Scientist: The target is a STAS domain-containing protein from Terrabacteria group bacterium ANGP1. Its site is a largely helical surface with adjoining loops, and the design facing it is a 74-residue minibinder.

Target sequence: MMDPLAAVRVILKGDVVVASLEGEVDLSNARDIREDILGSIPNTATGLILDLTNTSYLDSQGIQVLLDVTELLGVRHQRIRLIVPKDALIRQVLSLTSLLSALALDQTMEDALANFQAADL

Starting binder: NEEEEEELEEKEEEIEIFLRMLIELAKFIIDLYLSGGNGYSSFSEEELEEIIEEIREAFEEFAEQYKELEEELN

What kind of evidence do we have?

Colleague: All the structures and outcomes here are computed, and none is measured. Each step mutates the template, meaning the best binder so far, and is compared with it.

Scientist: Take glutamate in place of Ile51, which sits in the binder's second helix against target Thr97.

Colleague: Predicted binding is greatly improved, and Glu51 joins the template. It hydrogen-bonds to target Thr97 and Ser98 and rests against Leu99. This loop's hydroxyl groups probably favor a partner that accepts hydrogen bonds, which an isoleucine side chain cannot do.

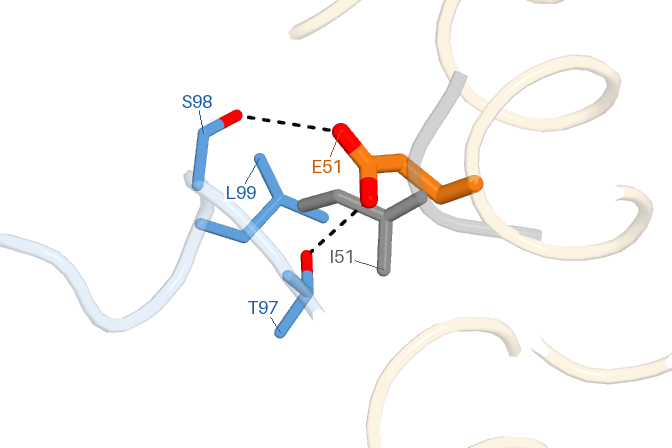
Glutamate in place of Ile51 beside target Thr97, Ser98 and Leu99, with the old side chain gray, the new one orange and target residues blue. In every panel, a dashed line is a polar contact in that particular model; a bond that most other predictions lack is treated as absent in the text.

Scientist: What about isoleucine in place of Leu25, valine in place of Phe28, isoleucine in place of Phe43 and leucine in place of Glu54?

Colleague: In the binder's first helix, Leu25 touches target Ile63, Val93, Leu96 and Thr97, while Phe28 spans target Ser60, Ile63, Gln64, Leu67 and Leu100. Loop residue Phe43 meets target Leu99, and second-helix Glu54 grazes target Leu96. Together the mutations reduce predicted binding. Val28 reaches only target Ser60 and Ile63, and Ile25 trades target Leu96 for Leu100. Lost hydrophobic coverage is a plausible cause, though this step isolates no mutation.

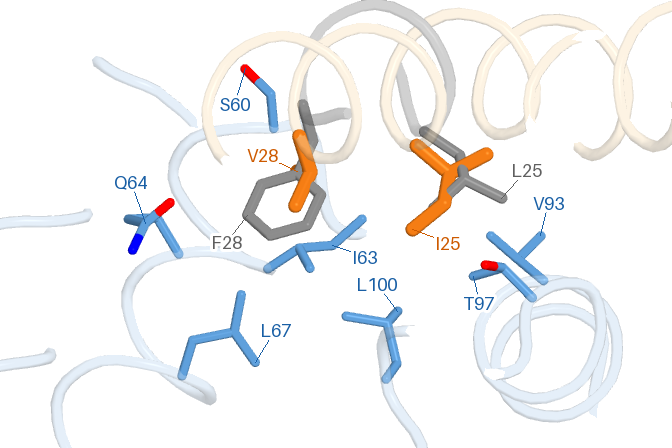
Isoleucine in place of Leu25 and valine in place of Phe28, with target residues including Ile63, Leu67 and Val93.

Scientist: And threonine in place of Ile17, a first-helix residue lying against target Leu89?

Colleague: Predicted binding is about the same, so the template keeps Ile17. Threonine touches target Tyr57 instead, perhaps exchanging one modest contact for another.

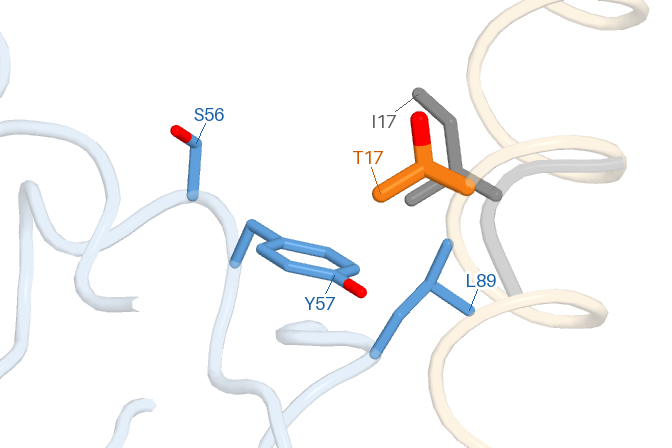
Threonine in place of Ile17, near target Ser56, Tyr57 and Leu89.

Scientist: How does phenylalanine in place of Tyr40 fare?

Colleague: From the binder's loop, Tyr40 hydrogen-bonds to the backbone of target Leu67 and Asp68 and leans on Leu67 and Glu71. The mutation leaves predicted binding essentially unchanged and is not kept. Phe40 retains only the contact with target Leu67, suggesting that those hydrogen bonds add little.

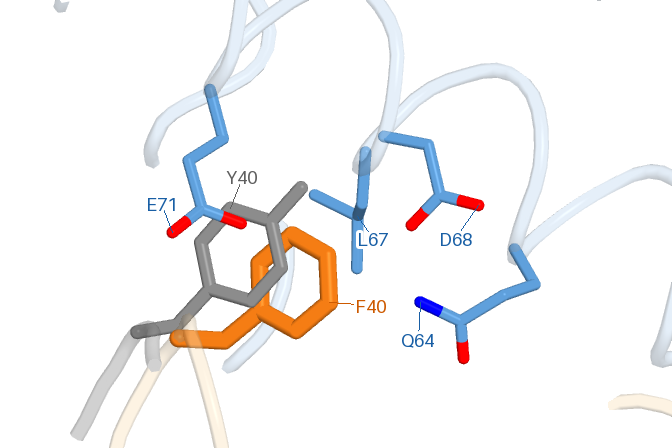
Phenylalanine in place of Tyr40, with target Gln64, Leu67, Asp68 and Glu71.

Scientist: Suppose there is aspartate in place of Glu54, which only skims target Leu96.

Colleague: There is no real change in predicted binding, and Glu54 stays. Aspartate also skims that leucine, probably because neither acid suits it. Binder Glu51 loses its hydrogen bond to target Ser98 at no evident cost.

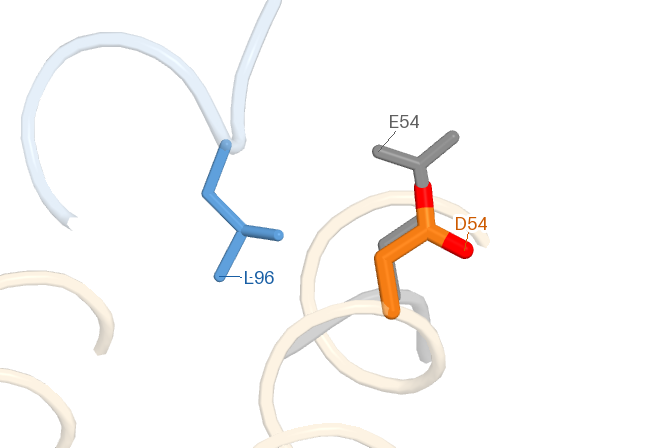
Aspartate in place of Glu54, beside target Leu96.

Scientist: What of alanine in place of Glu50, a second-helix residue with no consistent target contact?

Colleague: Predicted binding holds level, and the template stands. Alanine makes no lasting contact either, so this position seems to lie outside the interface.

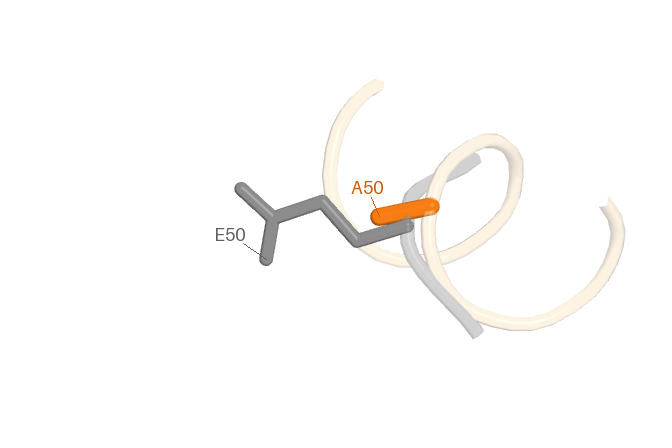
Alanine in place of Glu50, with no target residue near enough to draw.

Scientist: Now consider isoleucine in place of Leu25 alone, where leucine meets target Ile63, Val93, Leu96 and Thr97.

Colleague: That sharply reduces predicted binding. Isoleucine loses target Leu96 while keeping the others. The two side chains are equal in size, but isoleucine branches nearer the backbone, so shape is the likely problem.

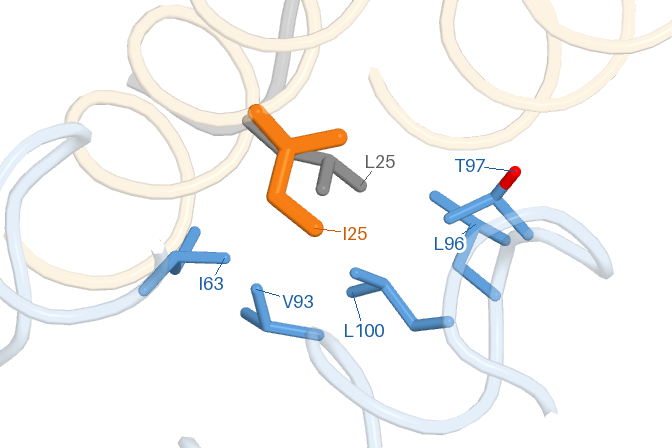
Isoleucine in place of Leu25, among target Ile63, Val93, Leu96, Thr97 and Leu100.

Scientist: Binder Phe18, in the first helix, contacts target Leu89, Gln92 and Val93. What happens with proline in its place?

Colleague: Predicted binding falls a long way. Pro18 misses target Val93, and binder Leu25 and Phe28 lose target Leu96 and Leu100 respectively, despite gains along the second helix. Proline is short and lacks a backbone amide hydrogen, so it may both remove packing and disturb the helix.

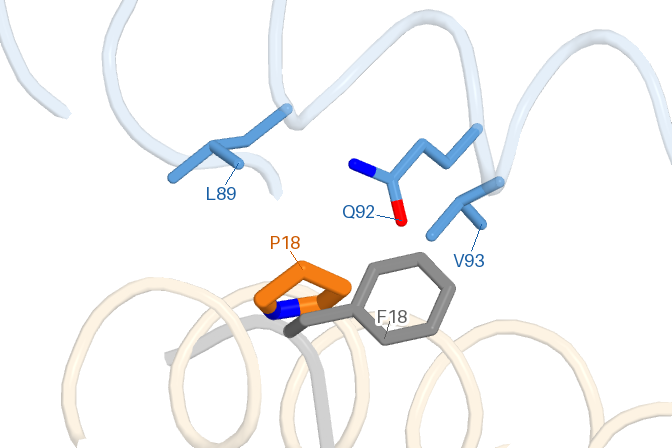
Proline in place of Phe18, facing target Leu89, Gln92 and Val93.

Scientist: And tyrosine in place of Phe18, starting from those same contacts?

Colleague: Here too, predicted binding is greatly reduced. Tyr18 holds only target Val93, and binder Phe28 loses target Ser60, Gln64 and Leu100. The added hydroxyl may fit poorly on this largely nonpolar patch, unsettling packing farther along the helix.

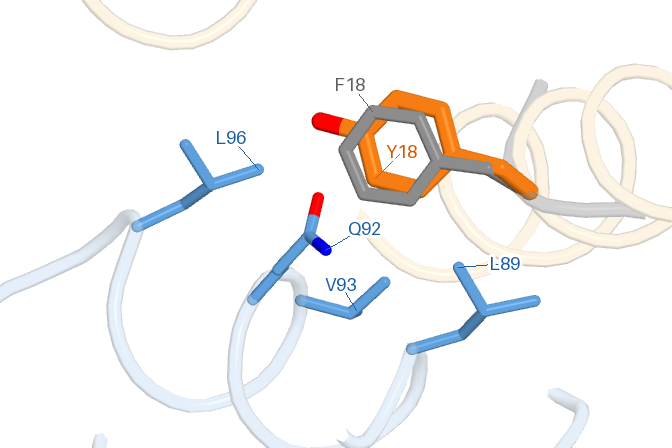
Tyrosine in place of Phe18, with target Leu89, Gln92, Val93 and Leu96.

Scientist: What follows from tyrosine in place of Ile55, which presses on target Leu96 from the second helix?

Colleague: A large reduction in predicted binding. Tyrosine hardly reaches that leucine, and binder Ile29 loses target Thr97. The ring is probably too bulky to settle where isoleucine does.

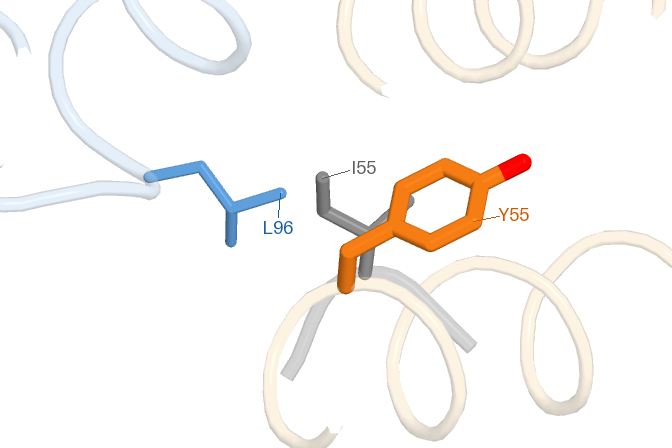
Tyrosine in place of Ile55, near target Leu96.

Scientist: Combine threonine in place of Ile17, leucine in place of Phe18, phenylalanine in place of Tyr40 and valine in place of Ile55.

Colleague: On the target, the old residues meet, respectively, Leu89; Leu89, Gln92 and Val93; Leu67, Asp68 and Glu71; and Leu96. Predicted binding is roughly unchanged, so none is adopted. In the same order, the new residues touch target Leu89, Gln92, Glu71 and Leu96. Smaller hydrophobic side chains appear tolerable at binder positions 18 and 55, at least in this combination.

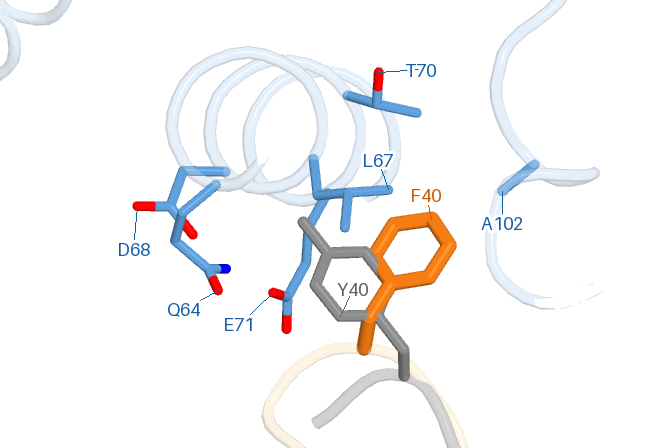
Phenylalanine in place of Tyr40, with target residues including Leu67, Asp68 and Glu71.

Scientist: How about glutamine in place of Glu24, valine in place of Ser41, and isoleucine in place of both Phe43 and Glu54?

Colleague: First-helix Glu24 hydrogen-bonds to target Ser60 but lies against target Asp59, another negative charge. In the binder's loop, Ser41 has no stable contact and Phe43 meets target Leu99, while Glu54 grazes target Leu96. Predicted binding is improved, and all four mutations enter the template. Gln24 keeps the hydrogen bond to the backbone of target Ser60, Val41 and Ile43 both touch target Leu99, and Ile54 settles against target Leu96. Less repulsion and more hydrophobic contact could each help, but their shares cannot be separated.

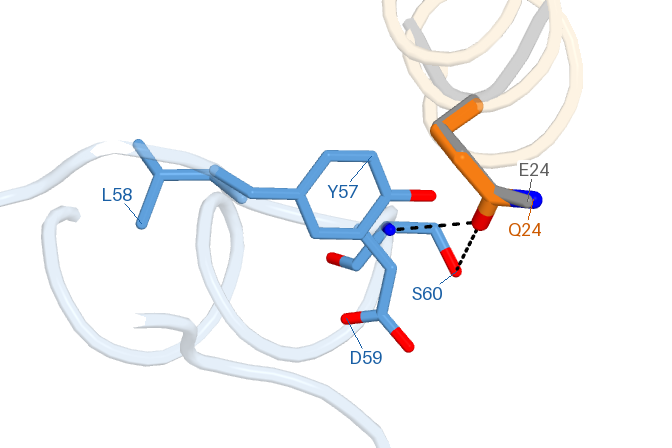
Glutamine in place of Glu24, beside target Tyr57, Leu58, Asp59 and Ser60.

Scientist: On that template, what does lysine in place of Glu14 do? This first-helix glutamate just brushes target Leu89.

Colleague: It makes little difference to predicted binding and is not carried forward. Lysine lies more fully against that leucine, but the contact seems too peripheral to matter.

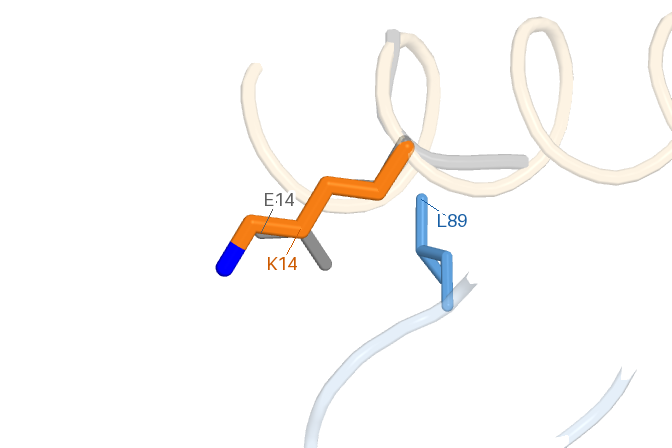
Lysine in place of Glu14, next to target Leu89.

Scientist: Consider arginine in place of both Glu14 and Glu51, glutamate in place of Phe18 and leucine in place of Ile43.

Colleague: In this template Glu14 brushes target Leu89, Phe18 covers target Gln92 and Val93, and Ile43 and Glu51 meet target Leu99, with Glu51 also hydrogen-bonding to target Thr97. Predicted binding drops steeply. Arg14 rests on target Leu89, but Glu18 and Leu43 make only glancing contacts, and Arg51 bonds to the backbone of target Leu99 instead of Thr97. A charge at position 18 and the lost threonine bond are both plausible causes.

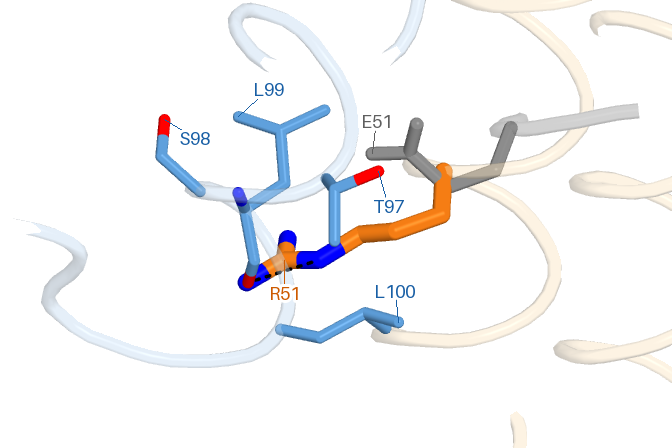
Arginine in place of Glu51, with target Thr97, Ser98, Leu99 and Leu100.

Scientist: What about valine in place of Ile17, asparagine in place of Phe18, methionine in place of Phe28 and tyrosine in place of Phe62?

Colleague: Ile17 touches target Leu89, Phe18 target Gln92 and Val93, and Phe28 the broad patch around target Ile63. Second-helix Phe62 grazes target Gln92. Predicted binding is much reduced, and the binder shifts on the site. Val17, Asn18 and Tyr62 make little or no contact, Met28 meets target Asp59 and Ser60, and binder Met21 loses target Tyr57, Leu89 and Ile90. Removing both first-helix rings may loosen the helix's seating.

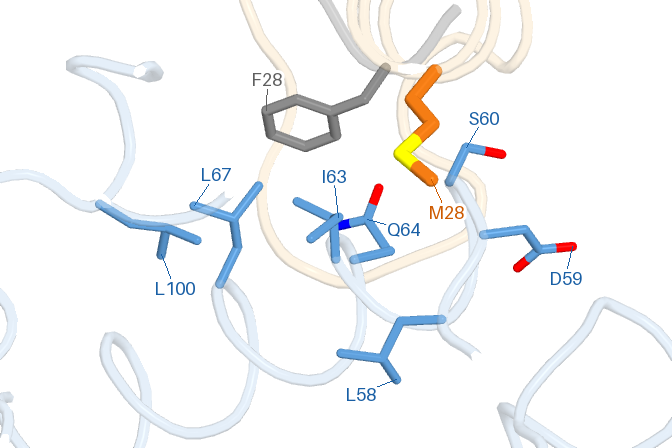
Methionine in place of Phe28, with target residues including Asp59, Ser60 and Ile63.

Scientist: And tyrosine in place of Leu22, a first-helix residue in faint contact with target Leu96?

Colleague: Predicted binding is strongly reduced. Yet Tyr22 lies against target Val93 and Leu96, and binder Phe18 regains target Leu89, so the contacts do not explain the loss.

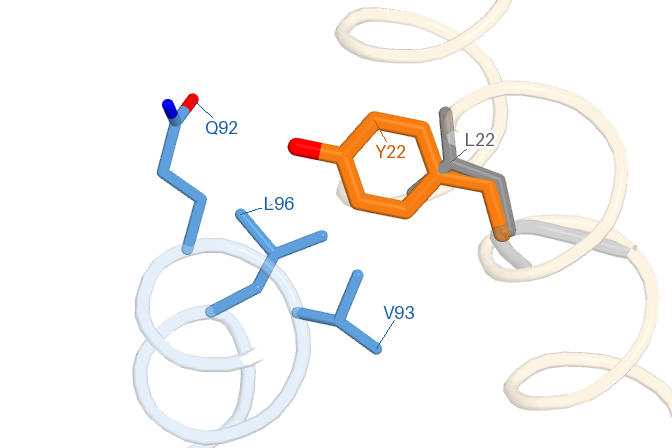
Tyrosine in place of Leu22, near target Gln92, Val93 and Leu96.

Scientist: Which design comes out best overall?

Colleague: The template carrying Gln24, Val41, Ile43, Glu51 and Ile54. Its predicted binding is greatly improved over the start, and its interface is modelled with confidence.

Its sequence: NEEEEEELEEKEEEIEIFLRMLIQLAKFIIDLYLSGGNGYVSISEEELEEEIEIIREAFEEFAEQYKELEEELN

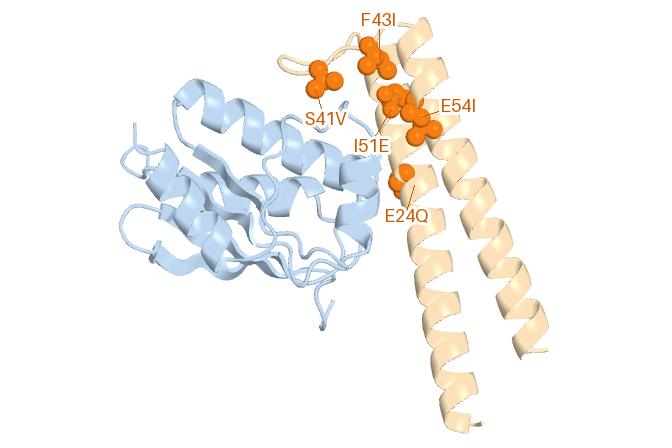
The whole final complex, with the target pale blue, the binder pale orange and side chains that differ from the start as orange spheres.

Scientist: So what does this target want from a binder?

Colleague: The predictions favor a hydrophobic helix face, with binder Phe18, Met21, Leu25 and Phe28 covering the target surface around Ile63, Val93 and Leu96. Position 25 prefers leucine to isoleucine, and position 28 appears to want a broad ring, though it changes only alongside other mutations. Position 18 suits phenylalanine and tolerates leucine in one combination.

The clearest predicted gain is a glutamate at binder position 51, hydrogen-bonding to target Thr97. As a group, a neutral hydrogen-bonding residue at 24 beside target Asp59 and branched hydrophobic residues at 41, 43 and 54, against target Leu99 and Leu96, are also favored. Binder positions 14, 17, 40 and 50 are indifferent to the conservative or single changes they receive on their own. The predictions argue against proline or polar side chains at 18, and against tyrosine at 18, 22 or 55.